# Mutations in a nanobody modelled against a bacterial GNAT domain

The target is a bacterial Gcn5-related N-acetyltransferase (GNAT) domain.

Target sequence: MRLETERLLLRCWTENDAEDLFKYASDPAVGPIAGWAVHTSVENSRQIIRGVLSAPETYAVVLKRTRRPVGSIGLMIGAASNIGIPDTEGEIGFWIGVPYWGQGLIPEAVREVIRHGFEDLGLDRIWCGYFDGNTQSRRVQEKCGFTYQRTVEDVPCAIPGLLRTEHITCMSKQEWSSGR

Starting nanobody, numbered sequentially along the chain: QVQLVESGGGLVQAGGSLRLSCAASGFTGTPLATAWFRRAPGKEREFVAAIKVYYGSTYYADSVKGRFTISRDHAKNTVSLQMNSLRPEDTAVYYCAANFYRFIPVGDEEAFEYWGQGTRVTVSA

Predicted structure:
């Protein structure tokens, strides 16, 4: 499956992407704030492509201009989600490499995945979340039309012994259709 | 560098209990998903149980549901598998596996990059 926006191609990850993945996912500013551990080598990144990023509805965020992946976006349907949702719903997760922050690329990708989830996949609801203090992710979610639902305290994260507060947002198909 | 070490295996009579532990070291963070798989003599390795760090969600194979409990001790960075009402068909080498990715299809052994060497459990009739 392949999705397209003005500046981006959203395509399946391939093992040939491992060096580009490692380039950005090895930066400690990227993964830990979003709840996953820093990648430790190109081979570690390749294994993650093979075992995890190969999941359905998981996309490399590819810049059209360079033809290189710079981030990831995924739609985890039902049991693939962390938050216990039915198979008619999805949870969206995303990240982008530090050099590409602040350019509106993630909101652009998120809007297309939202459209795909509601129009092509027929989902009833799309969920997202951000750890407390992750103002960039909060702003992306607000810009894309997600509304706050609840806060969950004492969520474990990648840092041993550290508990986080997570804010959960969502958008229903009805809300998305009305606000188009 | 990254190591998973299982312990707690041994010989037990049917109906008995064992507690397996998986200790992780060499990680710069916390594994976000940890699972147990097992391989019985002459069989393929199969999923037993998993725990995701977010919200503490747990997953079990049908064959062990209600008898086995997976749990996590955040302070010790360990994952345990409490095995009750053991049966001879539970005889296997039990492997701990871990991954640091948030959205893991936990029943798929290919999703796990890090594996322990295994601990042997023998359940006698």
């Amino acid at each position: 499956m392949r999705l397209e926006t003005e500046r981006l191609l959203l395509r399946c990850w391939t093992e040939n992407d491992a060096e580009d993945l490692f380039k950005y996912a090895s930066d400690p500013a990227v993964g830990p704030i979003a709840g996953w551990a820093v990648h430790t080598s190109v081979e570690n990144s390749r294994q993650i492509i093979r075992g995890v990023l190969s999941a359905p509805e998981t996309y490399a965020v590819v810049l059209k201009r360079t033809r290189r992946p710079v981030g990831s976006i995924g739609l985890m349907i039902g049991a693939a989600s962390n938050i216990g949702i039915p198979d008619t719903e999805g949870e969206i997760g995303f990240w982008i490499g530090v050099p590409y922050w602040g350019q509106g690329l993630i909101p652009e990708a998120v809007r297309e995945v939202i459209r795909h989830g509601f129009e092509d996949l027929g989902l009833d609801r799309i969920w997202c979340g951000y750890f407390d203090g992750n103002t960039q992710s909060r702003r992306v979610q607000e810009k894309c039309g997600f509304t706050y639902q609840r806060t969950v305290e004492d969520v474990p994260c990648a840092i041993p012994g550290l508990l986080r507060t997570e804010h959960i947002t969502c958008m229903s198909k009805q809300e998305w259709s009305s606000g188009r | 560098q990254v190591q998973l070490v299982e312990s707690g295996g041994g010989l037990v009579q049917a109906g008995g209990s064992l507690r397996l532990s998986c200790a992780a070291s060499g990680f710069t963070g916390t594994p976000l998903a940890t699972a147990w798989f097992r391989r019985a003599p002459g069989k393929e390795r199969e999923f037993v149980a998993a725990i995701k760090v977010y919200y503490g969600s747990t997953y079990y194979a049908d064959s062990v549901k209600g008898r086995f409990t997976i749990s996590r001790d955040h302070a010790k960075n360990t994952v345990s598998l409490q095995m009750n009402s053991l049966r001879p068909e539970d005889t296997a080498v039990y492997y701990c596996a871990a991954n640091f990715y948030r959205f893991i299809p936990v029943g798929d052994e290919e999703a796990f990059e890090y594996w322990g060497q295994g601990t042997r459990v023998t359940v006698s009739a």

All structures and outcomes here come from computed predictions of the interface, not from measurements.

(1) Gly29→Tyr/Tyr54→Arg alters CDR1 and CDR2 of the starting design, which cannot be placed on the target reliably enough to assign contacts. The mutant ranks lower and is dropped. Its placement is also uncertain, so contacts offer no explanation.

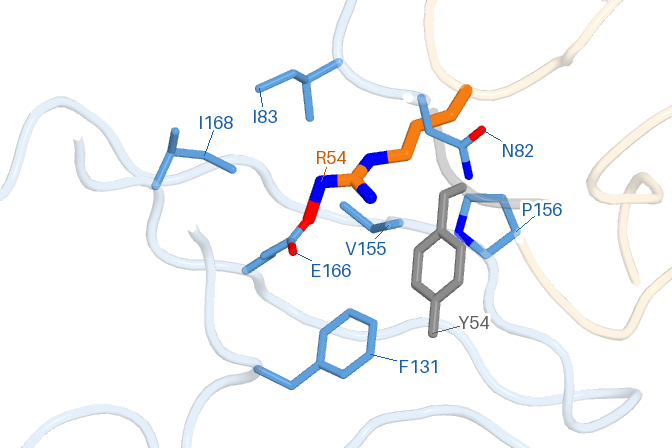
Tyr54→Arg, with the old side chain gray, the new one orange and target residues, including Asn82, Phe131 and Glu166, blue. In every panel, a dashed line is a polar contact in that particular model; the text goes by what most predictions agree on, which may be fewer bonds.

(2) Lys52→Ala removes a long, positively charged CDR2 side chain whose starting contacts are unknown. Predicted binding is reduced, and Lys52 stays. No dependable binding mode emerges to show why.

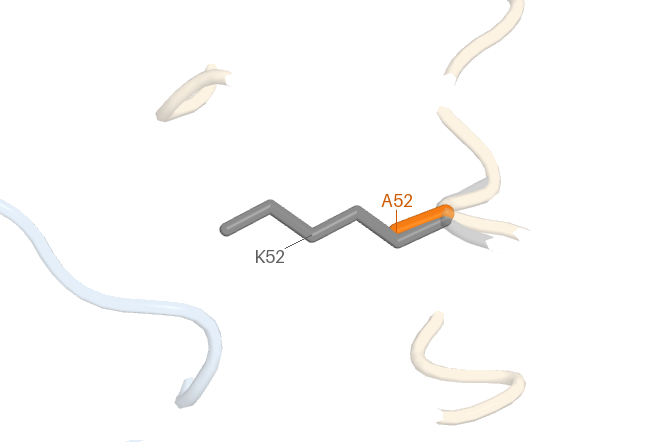
Lys52→Ala, with the old binder laid onto the new pose and no target residue near enough to draw.

(3) Gly29→Tyr/Phe103→Ser adds an aromatic ring to CDR1 and removes one from CDR3, again at positions without assignable contacts. It underperforms the starting design in silico. The complex remains ill defined, and neither mutation is kept.

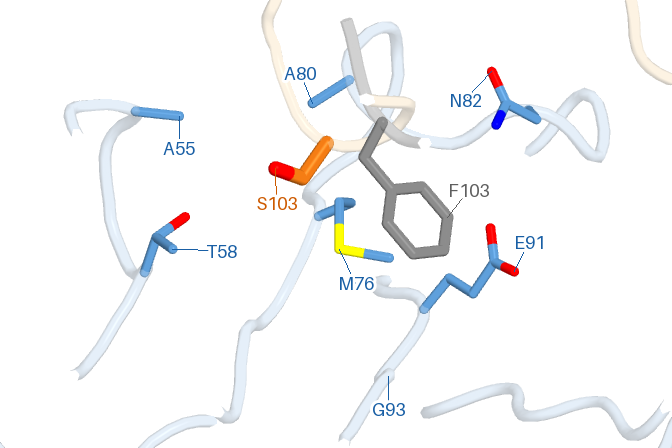
Phe103→Ser, shown with target residues including Met76, Asn82 and Glu91.

(4) Gly29→Tyr/Pro105→Asn pairs the same CDR1 mutation with replacement of a CDR3 proline, whose contacts are likewise unknown. This mutant ranks higher and becomes the running best. The nanobody now adopts a defined pose, with Tyr29 against target loop residues Ala37, Ala158 and Ile159, while Asn105 makes no lasting contact. The ring plausibly suits this nonpolar patch, and losing the proline may let CDR3 rearrange. Tyr29 was not sufficient in mutants 1 and 3, and neither mutation can be credited alone.

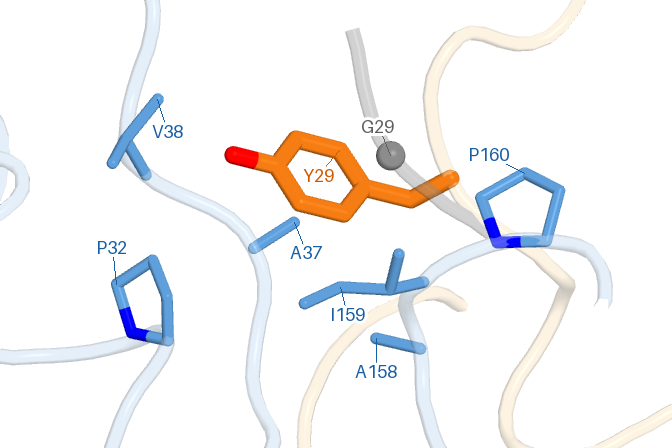
Gly29→Tyr, shown with target residues including Ala37, Ala158 and Ile159.

(5) Thr30→Asp/Tyr101→Leu changes CDR1 and CDR3. Thr30 rests on target Ala158 and shares a main-chain hydrogen bond with it, while Tyr101 contacts target His39, Ile48 and Val52 and hydrogen-bonds to Asn44. Predicted binding is greatly reduced. The pose becomes unreliable, perhaps because leucine lacks tyrosine's ring and hydroxyl, or because aspartate brings charge to a nonpolar loop.

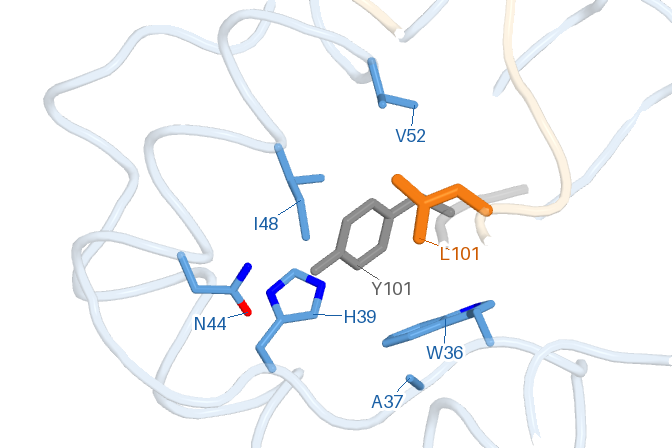
Tyr101→Leu, shown with target residues including His39, Asn44, Ile48 and Val52.

(6) Tyr54→Arg/Phe100→Pro replaces two aromatic residues. Tyr54 hydrogen-bonds to the backbone of target Gly35 and lies against Asn82, Phe131, Val155 and Cys157. Phe100, in CDR3, contacts target Ala37, and their backbones are hydrogen-bonded. The mutant ranks far lower than the running best and has no settled placement. Proline, which restricts the backbone and has no amide hydrogen, could disrupt the pairing with Ala37, but its effect cannot be separated from that of Arg54.

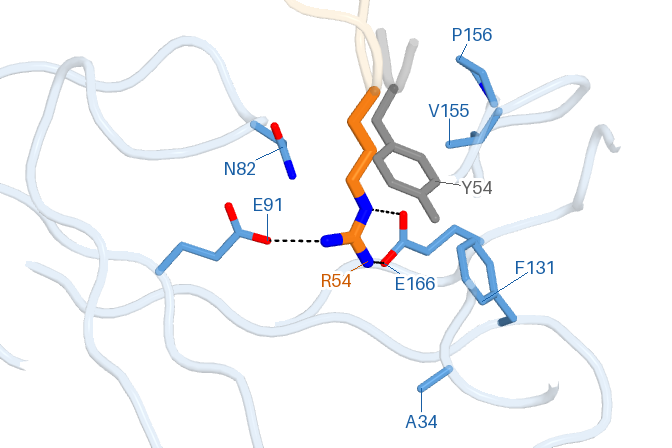
Tyr54→Arg, shown with target residues including Asn82, Phe131 and Val155.

(7) Tyr54→Arg/Phe103→Ser replaces the same tyrosine along with Phe103, whose ring lies against target Met76, Asn82 and Glu91. It underperforms by a wide margin in silico. New contacts cannot be assigned. Serine is probably too small to fill the ring's space, although the arginine could also account for the result.

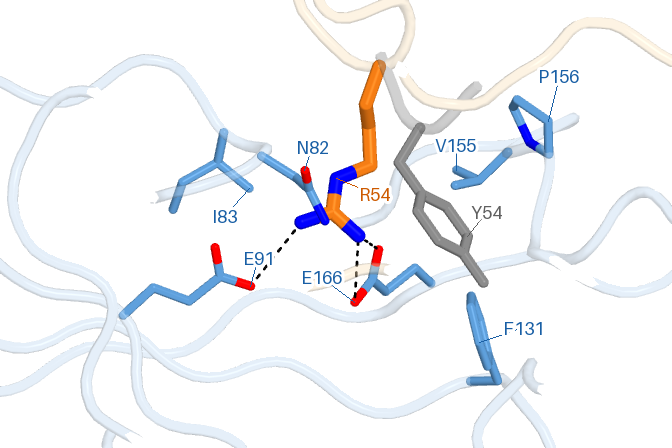
Tyr54→Arg, shown with target residues including Asn82, Glu91 and Glu166.

(8) Val53→Glu/Tyr54→Arg puts charges at adjacent CDR2 positions, where Val53 touches target Pro156 and Tyr54 meets the flanking Val155 and Cys157. Predicted binding is sharply reduced. No clear pose remains. Glutamate seems a poor partner for the nonpolar proline ring, but this mutant does not isolate its cost.

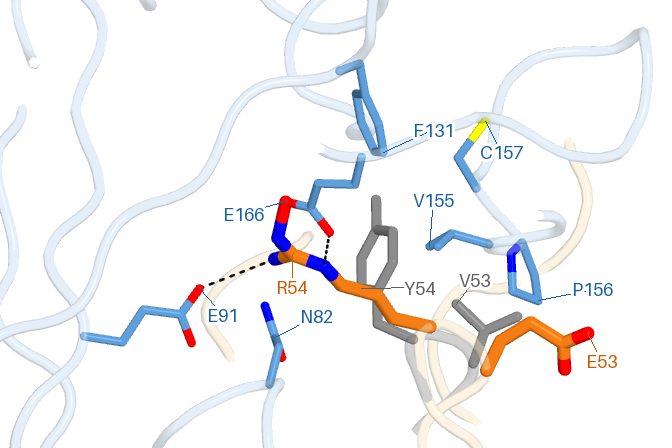
Val53→Glu/Tyr54→Arg, shown with target residues including Val155, Pro156 and Cys157.

(9) Tyr59→Arg/Arg102→Gln changes a CDR2 tyrosine that grazes target Ala79 and Ser81 and a CDR3 arginine that forms salt bridges with target Glu91 and Glu166. The mutant ranks lower. Arg59 only brushes Ala79, and Gln102 lies against target Trp36. Elsewhere, binder framework residue His74 gains contact with target Pro156, binder Phe103 loses target Glu91, and binder Glu110 loses a backbone hydrogen bond to target Gln47. Giving up the salt bridges with little in return may explain the decline, though Arg59 may contribute.

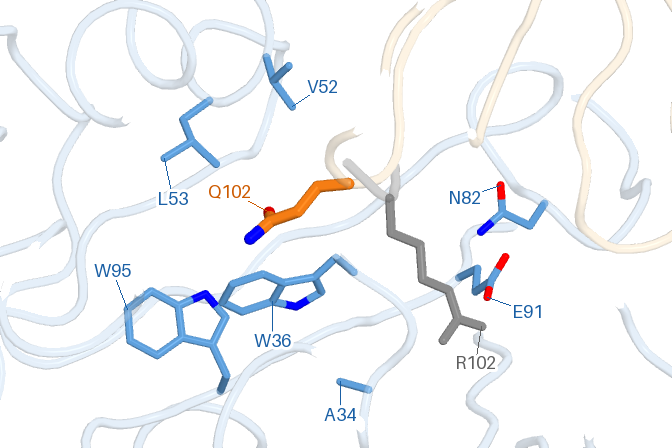
Arg102→Gln, shown with target residues including Trp36, Val52 and Glu91.

(10) Thr34→Met/Phe103→Ser alters a CDR1 residue with no consistent target contact and the ring that meets target Met76, Asn82 and Glu91. Predicted binding is much reduced, and the pose is no longer dependable. Every mutant carrying Ser103 has ranked lower, which suggests that the ring matters, although methionine might also disturb the nanobody's own packing.

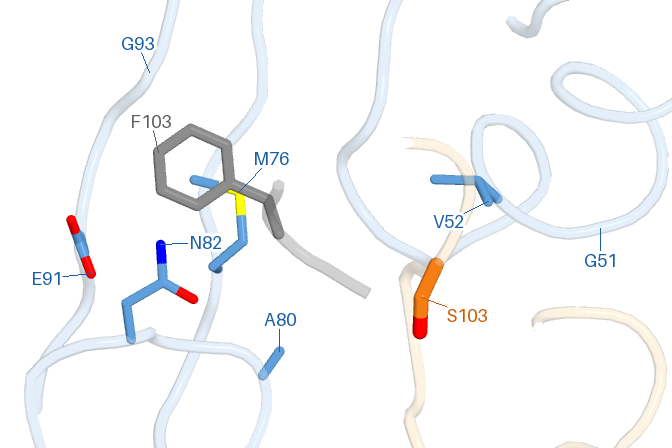
Phe103→Ser, with the mutant laid onto the earlier design's pose near target Met76, Asn82 and Glu91.

(11) Val53→Glu/Tyr54→Asn revisits the CDR2 pair lying along target Val155, Pro156 and Cys157, this time with a small, neutral amide at position 54. It ranks far lower. The nanobody cannot be placed with confidence, and a likely reason is that both replacements sacrifice nonpolar surface against this loop.

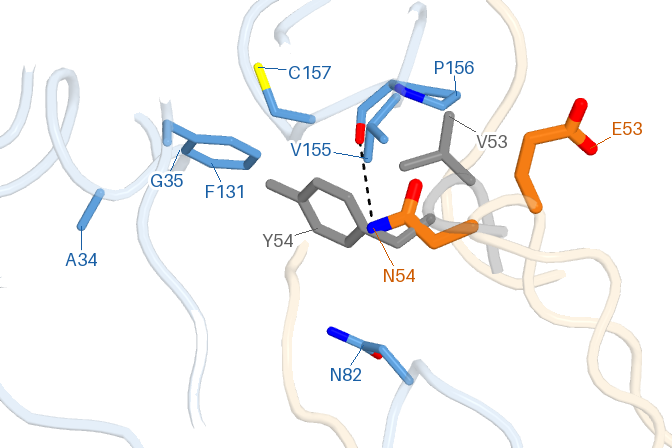
Val53→Glu/Tyr54→Asn, shown with target residues including Gly35, Phe131 and Pro156.

(12) Tyr54→Arg alone replaces the side chain that bonds to the target's Gly35 backbone and sits among Asn82, Phe131, Val155 and Cys157. The mutant underperforms heavily in silico, leaving mutant 4 as the running best. This mutation is enough to unsettle the pose, so mutants 6 to 8 say little about their other mutations. Besides losing the tyrosine's contacts, Arg54 may compete with binder Arg102 for the same acidic patch.

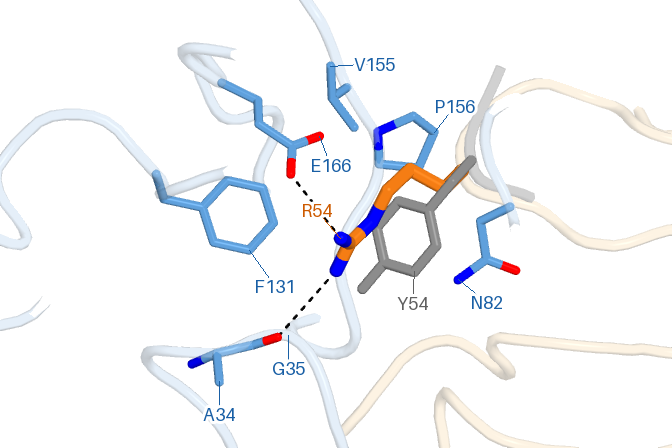
Tyr54→Arg, shown with target residues including Gly35, Phe131 and Glu166.

(13) Arg102→Gly/Glu113→Leu removes two CDR3 charges. Arg102 pairs with target Glu91 and Glu166, and Glu113 hydrogen-bonds to target Asn44. Predicted binding is improved, and both mutations are carried forward. Gly102 only skims target Trp36 and Val52, while Leu113 settles against Gln47 and Ile48 on a target helix. Binder Tyr29 gains contact with target Val38, and binder Glu110 loses its backbone hydrogen bond to Gln47. The salt bridges are thus dispensable in this combination. The contrast with mutant 9 may reflect leucine's packing, glycine's small size and flexibility, or the retained Tyr59.

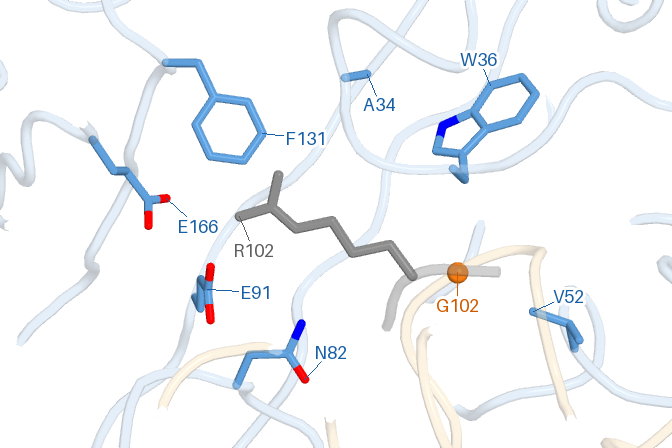
Arg102→Gly, shown with target residues including Trp36, Glu91 and Glu166.

(14) Tyr54→Arg/Val106→Pro is made in the new running best. Here Tyr54 keeps its earlier contacts and also touches target Pro156, while Val106 in CDR3 has no stable partner on the target. The mutant ranks higher and becomes the running best. Arg54 contacts target Asn82 and Val155 and forms a salt bridge with Glu166. Pro106 meets target Ala79, and binder Lys52 loses a hydrogen bond to Asn82. A plausible reason for the reversal from mutant 12 is that removing Arg102 frees Glu166 for another arginine. Pro106 may also help by shaping CDR3, so the gain belongs to the pair.

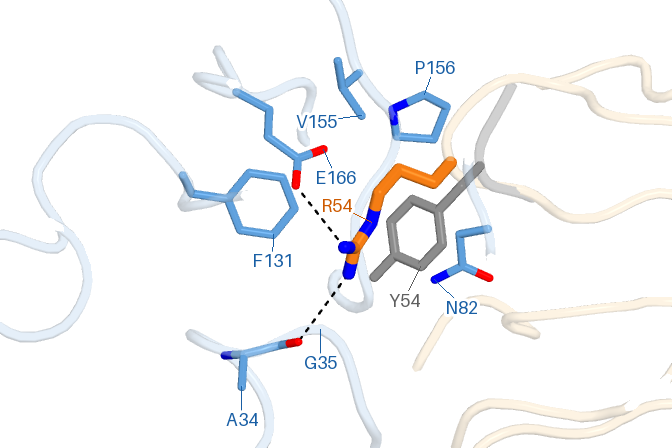
Tyr54→Arg, shown with target residues including Asn82, Val155 and Glu166.

(15) Thr30→Val exchanges a hydroxyl for a methyl group on the CDR1 residue that touches target Ala158 and pairs with its backbone. It outperforms the running best in silico and is kept. Val30 preserves both interactions and also reaches target Pro160. A nonpolar side chain of similar shape probably suits this loop better, consistent with the decline when Asp30 was part of mutant 5.

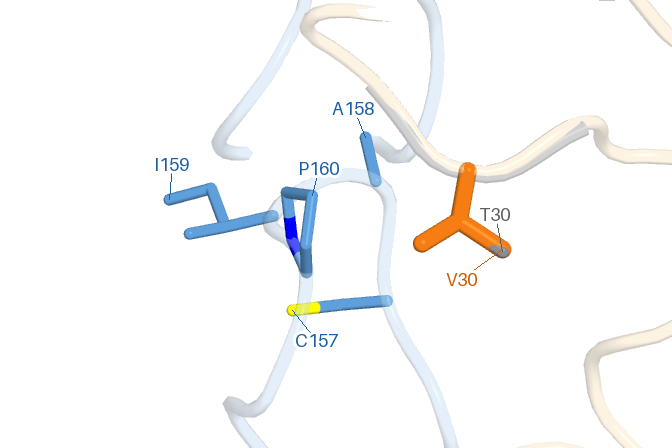
Thr30→Val, shown with target Cys157, Ala158, Ile159 and Pro160.

Mutant 15 is the best design overall and carries Gly29→Tyr/Thr30→Val/Tyr54→Arg/Arg102→Gly/Pro105→Asn/Val106→Pro/Glu113→Leu. It ranks far higher than the starting design, and its interface is predicted with moderate confidence.

Final sequence: QVQLVESGGGLVQAGGSLRLSCAASGFTYVPLATAWFRRAPGKEREFVAAIKVRYGSTYYADSVKGRFTISRDHAKNTVSLQMNSLRPEDTAVYYCAANFYGFINPGDEEAFLYWGQGTRVTVSA

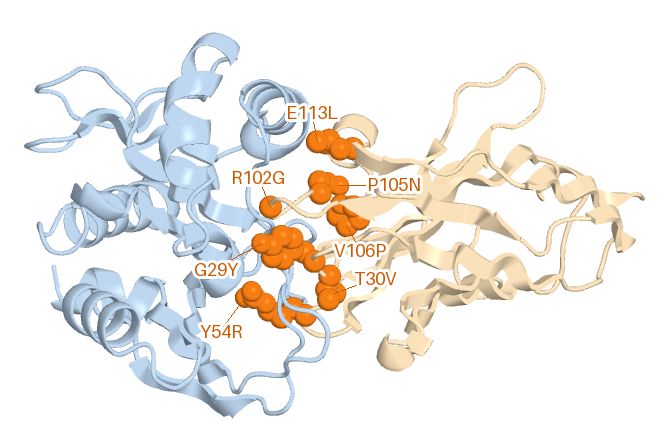
The whole final complex, with the target pale blue, the binder pale orange and side chains that differ from the start as orange spheres.

The predictions favor nonpolar packing on the target's loops. In CDR1, this means an aromatic residue at position 29 against target Pro32, Ala37, Val38 and Ala158, and a small hydrophobic residue at 30 beside Pro160. Val30 is the only gain isolated by a single mutation. In CDR2, the favored design keeps Val53 on target Pro156 and Lys52 hydrogen-bonded to the target backbone from Ala79 to Ser81, while Arg54 and Tyr55 both engage target Glu166.

In CDR3, the predictions favor aromatic rings at position 101, near target His39 and Ile48, and at 103, near Met76. They also favor, as pairs, Gly102 with Leu113 and Pro106 with Arg54. Binder positions 30, 100 and 111 make main-chain hydrogen bonds to target Ala158, Ala37 and Gly51, respectively, and their backbone geometry seems worth preserving.

Acidic residues at binder positions 30 and 53, proline at 100 and smaller side chains at 101 and 103 appear best avoided, although that evidence comes only from double mutants. The clearest predicted penalty is for arginine at both 54 and 102: the patch around target Glu166 seems to accept one arginine from either loop, and tyrosine is preferred at 54 as long as Arg102 is present.